# Minibinder substitutions against a Mycobacterium tuberculosis glycosyltransferase

The target was a glycosyltransferase from Mycobacterium tuberculosis.

Target sequence: EAVVVGPLHFEPTDRVLAIPAGTGPVVVVAPSTALTGTAGLTEVALQSLTPGETVPSGSRLGVSRLSGADLTVPPWAVAGLGSQAELLTRADLVICGGGHGMVAKTLLAGVPMVVVPGGGDQWEIANRVVRQGSAVLIRPLTADALVAAVNEVLSSPRFREAARRAAAS

Starting binder sequence: GLNPRQIRALYGFVRMQLEDTEDLDAARDLLNDMYNDFLREGFSRRDARAMRDFGEREYRDVILPEIRRRRQ

Backbone model:
């Protein structure tokens, strides 16, 4: 969200991205902030995850940390700068690049993941979360791989159960 | 900041990241990278520091001894 009111950086309140109304799963897309992050993750997710076609009817996408994002998004998605904590309370699944901070936040929220590791140590981070049971790893990033991984996580309760165990450690 | 339950979960995550790290130097490097990643993701300096301090103690006092016992 563009900061129309620059002083908001000094305000105690966090902006809340308004996820569109719906009855299906909420998928949060959290692109990596690292220089070695996964190129194109947001674009592939927005183009390939279509409710009632490739993912369950009523699915919504929340795209966080999209700098400068006055991007046109489909009616089932919202994108912008806002509280990740608020998005995570609503998320059924997070798609992320595998940085320590984002993976930690997601596990603390008890939410399973699809991890698309970029460069650096993200590959190893992703492997550890997969071994723990709360995530599916995809590489390389393609529409088909992303759709398959998202549906695997959404349809199999073991991923959410593992994520909940991690949150309860 | 994080509440006590969230801190315990964070410590679980840290332990997970360290479990297959080969030695103390590698663990310290990982923890410093993790500290910086946490700051970039909006964790407070206090929580990021607590994570790093816990990770070093856990690796030195628990994980590394267990690795050494398995190698004997």
């Amino acid at each position: 969200e563009a900061v129309v009111v620059g002083p908001l950086h000094f305000e105690p309140t966090d902006r809340v991205l308004a996820i569109p109304a719906g009855t299906g799963p909420v998928v949060v897309v959290a692109p990596s902030t690292a220089l070695t992050g996964t190129a194109g993750l947001t674009e592939v997710a927005l183009q390939s995850l279509t409710p009632g076609e490739t993912v369950p009817s009523g699915s919504r996408l929340g795209v966080s940390r999209l700098s400068g994002a006055d991007l046109t998004v489909p009616p089932w998605a919202v994108a912008g700068l806002g509280s990740q904590a608020e998005l995570l309370t609503r998320a059924d699944l997070v798609i992320c690049g595998g940085g320590h901070g984002m993976v930690a936040k997601t596990l603390l929220a008890g939410v399973p993941m699809v991890v698309v590791p970029g460069g650096g140590d993200q590959w190893e981070i992703a492997n550890r979360v997969v071994r723990q049971g709360s995530a599916v790893l995809i590489r390389p990033l393609t529409a088909d791989a992303l759709v398959a991984a998202v549906n695997e996580v959404l349809s199999s309760p073991r991923f959410r159960e593992a994520a909940r165990r991690a949150a309860a450690s | 900041g994080l509440n006590p339950r969230q801190i315990r979960a964070l410590y679980g995550f840290v332990r997970m990241q360290l479990e297959d790290t080969e030695d103390l130097d590698a663990a310290r490097d990982l923890l410093n990278d993790m500290y910086n990643d946490f700051l970039r993701e909006g964790f407070s300096r206090r929580d990021a520091r607590a994570m790093r301090d816990f990770g070093e103690r856990e690796y030195r006092d628990v994980i590394l001894p267990e690795i050494r016992r398995r190698r004997q």

All complex structures were predicted, and effects on binding were computed from them rather than measured.

1. With methionine in place of the binder's Gln17, in helix 1, predicted affinity increased greatly. Methionine gave up glutamine's side-chain hydrogen bond to target Arg128, but kept the backbone bond and the packing against target His100 and Arg128. It also reached target Ile125, suggesting that a flexible nonpolar side chain suited this spot. This design became the incumbent.

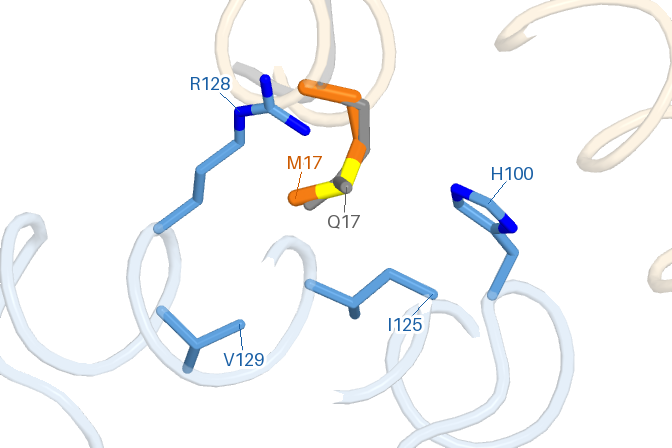
Methionine (orange) in place of binder Gln17 (gray), with target His100, Ile125, Arg128 and Val129 in blue. Here and below, any dashes link polar atoms that lie close in one sampled model; the text goes by what most predictions agree on, which may be fewer bonds.

2. Phenylalanine in place of binder Leu30, in helix 2, was computed to be highly unfavorable. Leucine had only grazed target His100 and Arg128. The ring settled against that histidine while binder Met17 lost contact with it, so the added bulk may have displaced a more useful interaction. Leucine was kept.

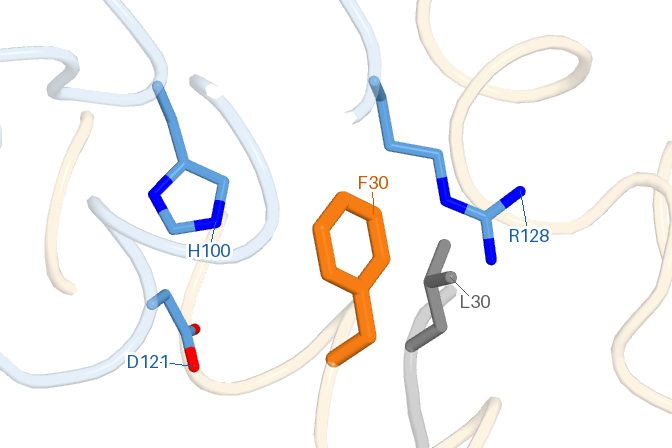
Phenylalanine in place of binder Leu30, with target His100, Asp121 and Arg128.

3. Isoleucine in place of binder Glu41, in helix 2, made predicted binding much weaker. Glutamate had formed salt bridges with target Arg65 and Lys105 and lain against target Gly101 and Met102. The variant could not be placed reliably on the target, plausibly because it lacked this charge pairing, and the incumbent stood.

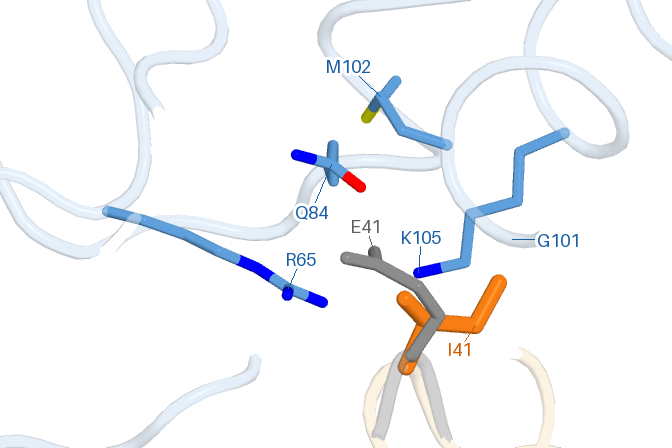
Isoleucine in place of binder Glu41, overlaid on the incumbent's pose, with target Arg65, Gly101, Met102 and Lys105.

4. The design with glutamine in place of binder Leu10, in helix 1, was expected to be a far weaker binder and was dropped. Its binding position was uncertain. Leucine's marginal contact with target Ala104 and Leu108 hardly explained so large an effect, though a polar amide may have suited those nonpolar neighbors poorly.

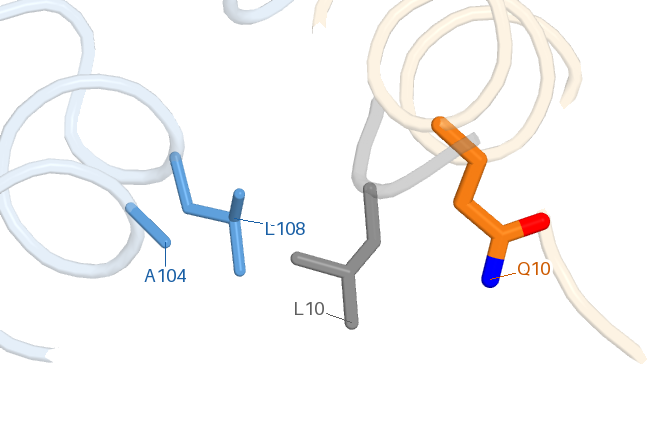
Glutamine in place of binder Leu10, overlaid on the incumbent's pose, with target Ala104 and Leu108.

5. Serine in place of Phe43, in a binder loop, sharply decreased predicted affinity. The ring had rested against target Lys105, and no dependable complex emerged without it. Serine was probably too small and polar to cover the lysine's hydrocarbon stem. Phenylalanine stayed.

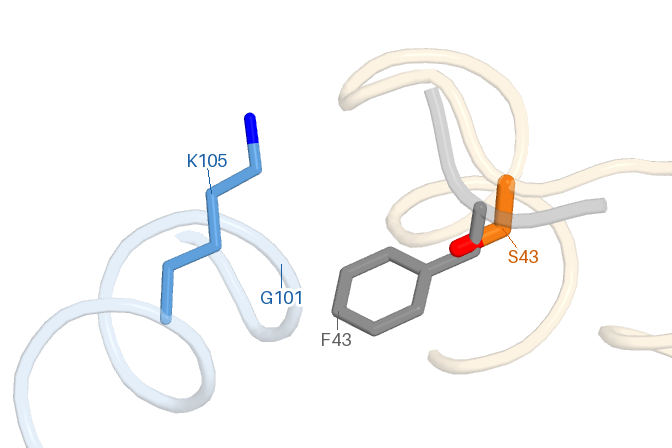
Serine in place of binder Phe43, overlaid on the incumbent's pose, with target Gly101 and Lys105.

6. With isoleucine in place of binder Leu10, predicted binding was much weaker. A light touch on target Leu108 became firmer packing, and other contacts appeared, but binder Met17 lost its backbone hydrogen bond to target Arg128 and binder Asp20 its salt bridge to target Arg131. These mixed changes gave no clear explanation. Since glutamine had also fared badly, leucine's particular shape may have mattered, and it was retained.

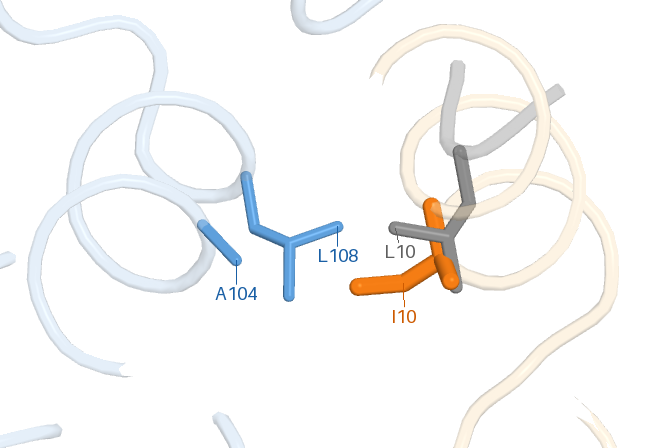
Isoleucine in place of binder Leu10, with target Ala104 and Leu108.

7. Tyrosine in place of binder Ala9, in helix 1, was computed to be strongly unfavorable and was discarded. Alanine had sat against target Ala167, whereas the variant had no well-defined binding position. A large ring probably could not fit where the helix approached the target so closely.

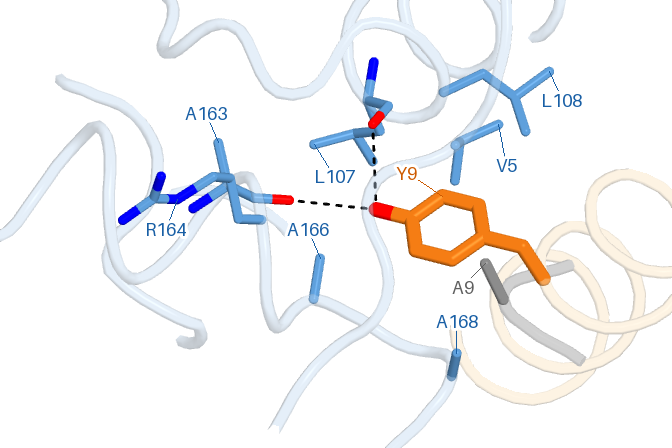
Tyrosine in place of binder Ala9, with target residues including Leu107, Leu108, Ala163 and Ala166.

8. Predicted affinity fell steeply with leucine in place of binder Met34, in helix 2. Methionine had leaned on target His100, and the shorter, branched leucine may have been unable to match that fit. The modelled complex was too uncertain to confirm this, and the incumbent was unchanged.

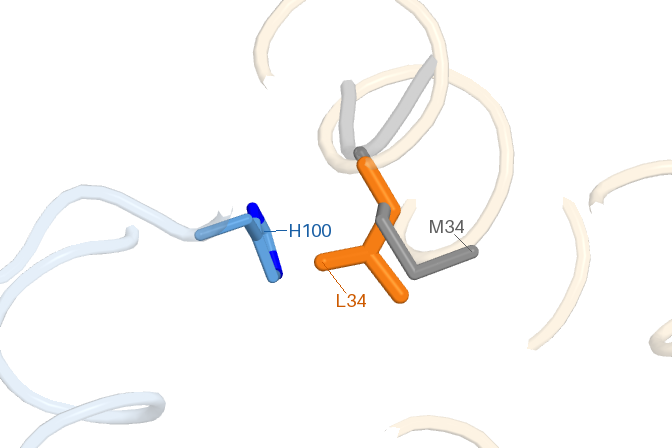
Leucine in place of binder Met34, overlaid on the incumbent's pose, with target His100.

9. Alanine in place of binder Phe38, in helix 2, was expected to give a much weaker binder. The ring had covered target His100, Gly101 and Ala104, a surface that a methyl group presumably could not span. No reliable arrangement of the two proteins was found, and the substitution was set aside.

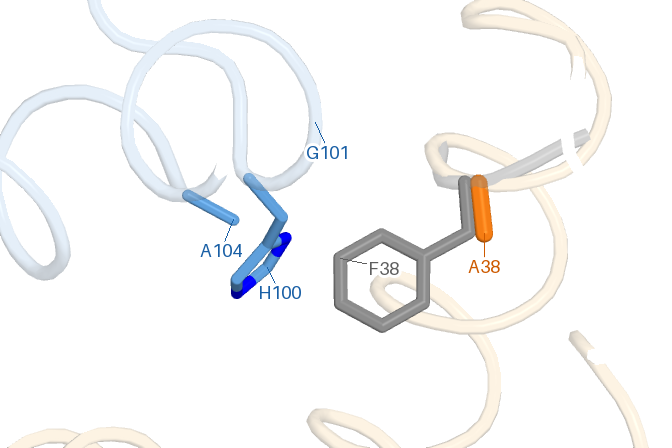
Alanine in place of binder Phe38, overlaid on the incumbent's pose, with target His100, Gly101 and Ala104.

10. Alanine in place of binder Asp37, in helix 2, caused a large decrease in predicted affinity. Aspartate had hydrogen-bonded to the backbone and side chain of target His100, while alanine merely brushed that residue and target Gly101. Losing those bonds apparently outweighed any relief of repulsion from nearby target Asp121. Aspartate remained.

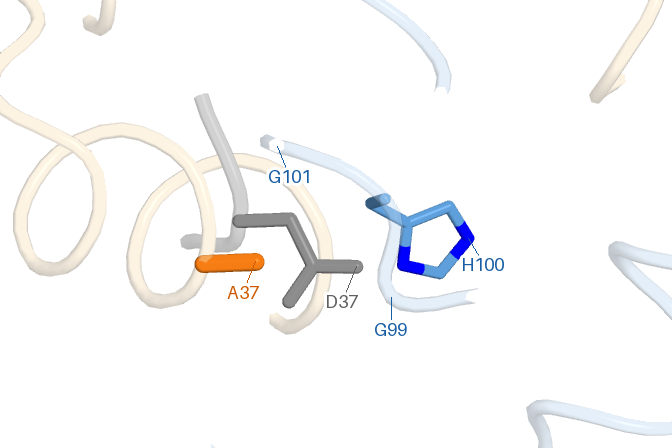
Alanine in place of binder Asp37, with target Gly99, His100 and Gly101.

11. With lysine in place of binder Phe38, predicted binding was far weaker, so the incumbent held. The variant's placement was unresolved. Where the ring had met target His100, Gly101 and Ala104, lysine offered no flat face and a charge that was probably costly to bury.

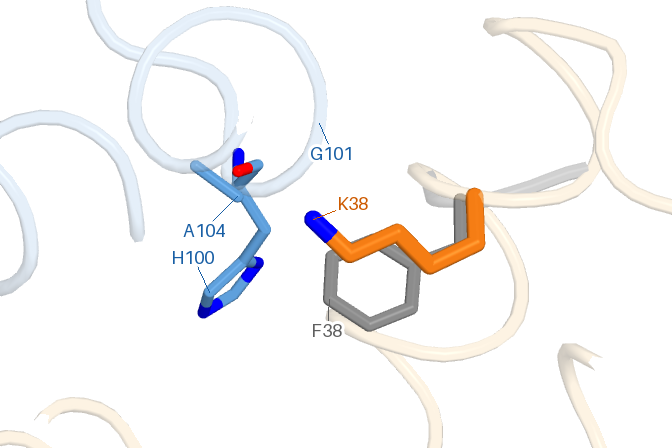
Lysine in place of binder Phe38, overlaid on the incumbent's pose, with target His100, Gly101 and Ala104.

12. Glutamine in place of binder Asp37 was computed to be very unfavorable and was not kept. Although glutamine can form hydrogen bonds, it yielded no trustworthy complex. Together with the alanine result, this suggested that bonding to target His100 depended on aspartate's short reach, its charge, or both.

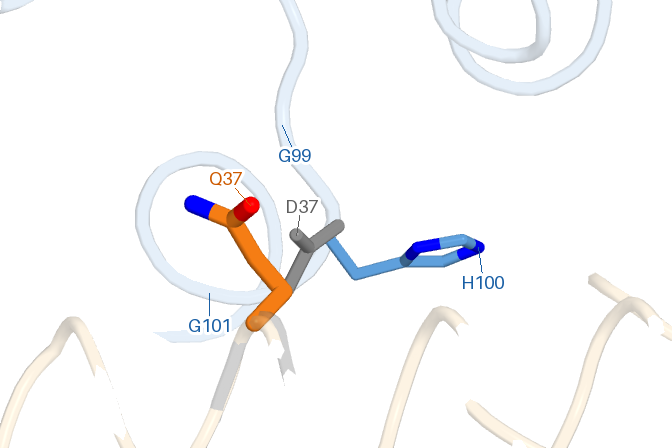
Glutamine in place of binder Asp37, overlaid on the incumbent's pose, with target Gly99, His100 and Gly101.

13. Arginine in place of binder Phe38 greatly decreased predicted affinity and left the binding position in doubt. Like alanine and lysine, it seemed unable to replace a nonpolar ring over target His100, Gly101 and Ala104. The incumbent kept phenylalanine.

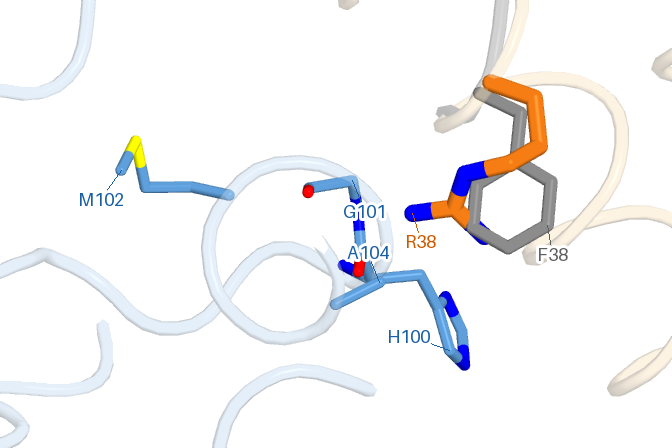
Arginine in place of binder Phe38, overlaid on the incumbent's pose, with target His100, Gly101, Met102 and Ala104.

14. Proline in place of binder Arg5, early in helix 1, left predicted binding about the same. Both residues only skimmed target Ala167, consistent with a peripheral position, and contacts gained and lost elsewhere may have balanced out. The substitution was not carried forward.

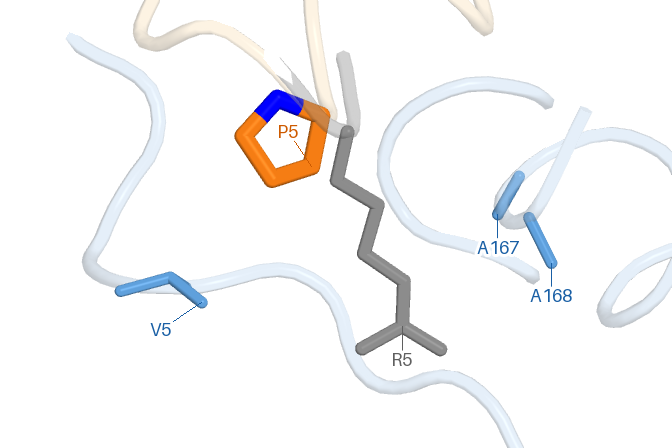
Proline in place of binder Arg5, with target Val5, Ala167 and Ala168.

15. With phenylalanine in place of binder Tyr11, in helix 1, predicted binding was stronger, and this design became the incumbent. Neither residue made lasting contact with the target. Binder Leu2 gained packing against target Leu108, and binder Met16 a backbone hydrogen bond to target Arg128. Both contacts had also appeared in design 14 without net benefit, so they did not fully explain this apparently indirect effect.

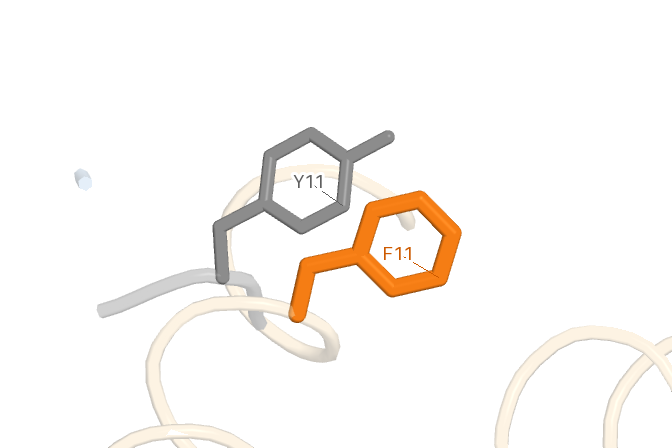
Phenylalanine in place of binder Tyr11, with no target residue near enough to be drawn.

16. Tyrosine in place of binder Phe13, in helix 1, increased predicted affinity. The ring still lay against target Val103, Ala104 and Leu107, while its packing against target His100 gave way to a hydrogen bond, presumably through the new hydroxyl. That seemed to outweigh the loss of binder Asp37's bond to the same histidine's side chain and of binder Glu41's salt bridge to target Arg65. This design took over as the incumbent.

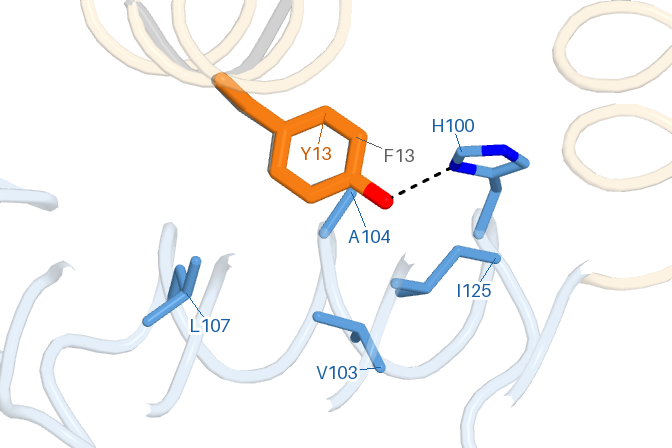
Tyrosine in place of binder Phe13, with target His100, Val103, Ala104 and Leu107.

17. The design with arginine in place of binder Met17 was expected to be a far weaker binder and was rejected. Methionine had nestled among target His100, Ile125 and Arg128, whereas the variant could not be positioned with confidence. A positive charge beside target Arg128 was probably unwelcome, and the earlier result with glutamine also pointed to a nonpolar preference here.

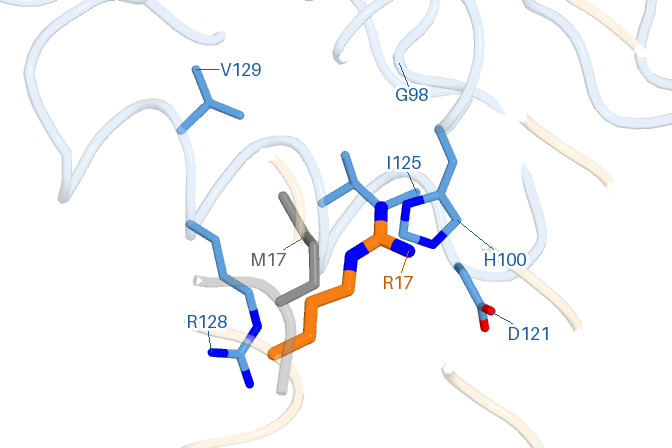
Arginine in place of binder Met17, overlaid on the incumbent's pose, with target His100, Asp121, Ile125 and Arg128.

The best overall was design 16, which carried methionine in place of Gln17, phenylalanine in place of Tyr11 and tyrosine in place of Phe13. Its interface was modelled with confidence, and its predicted binding was far stronger than that of the starting binder.

Final binder sequence: GLNPRQIRALFGYVRMMLEDTEDLDAARDLLNDMYNDFLREGFSRRDARAMRDFGEREYRDVILPEIRRRRQ

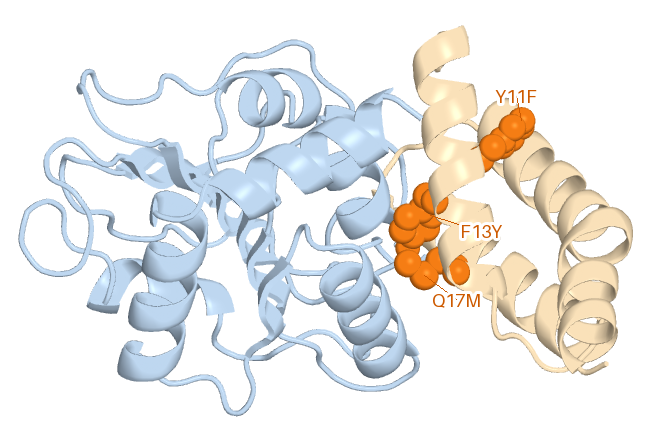
The whole final complex, with the target in pale blue, the binder in pale orange and the side chains that differ from the start as orange spheres.

The predictions favored a binder that surrounded target His100 and covered the nonpolar surface beside it. On binder helix 1, this meant tyrosine at 13 for both packing and hydrogen bonding, a flexible nonpolar methionine at 17 reaching target Ile125, and a small alanine at 9. On helix 2, it meant methionine at 34 and a short, hydrogen-bonding aspartate at 37 against the histidine, with phenylalanine at 38 extending over target Gly101 and Ala104. Binder Glu41 supplied a negative charge for target Lys105, and binder Phe43 a ring to lie against it. Away from the interface, phenylalanine was preferred to tyrosine at binder position 11.

The predictions disfavored large rings at binder positions 9 and 30, positive charge at 17 and 38, small side chains at 38 and 43, and removal of the acids at 37 and 41. Even conservative substitutions of binder Leu10 and Met34 were computed to be very costly, suggesting that shape mattered at those positions as well as nonpolar character.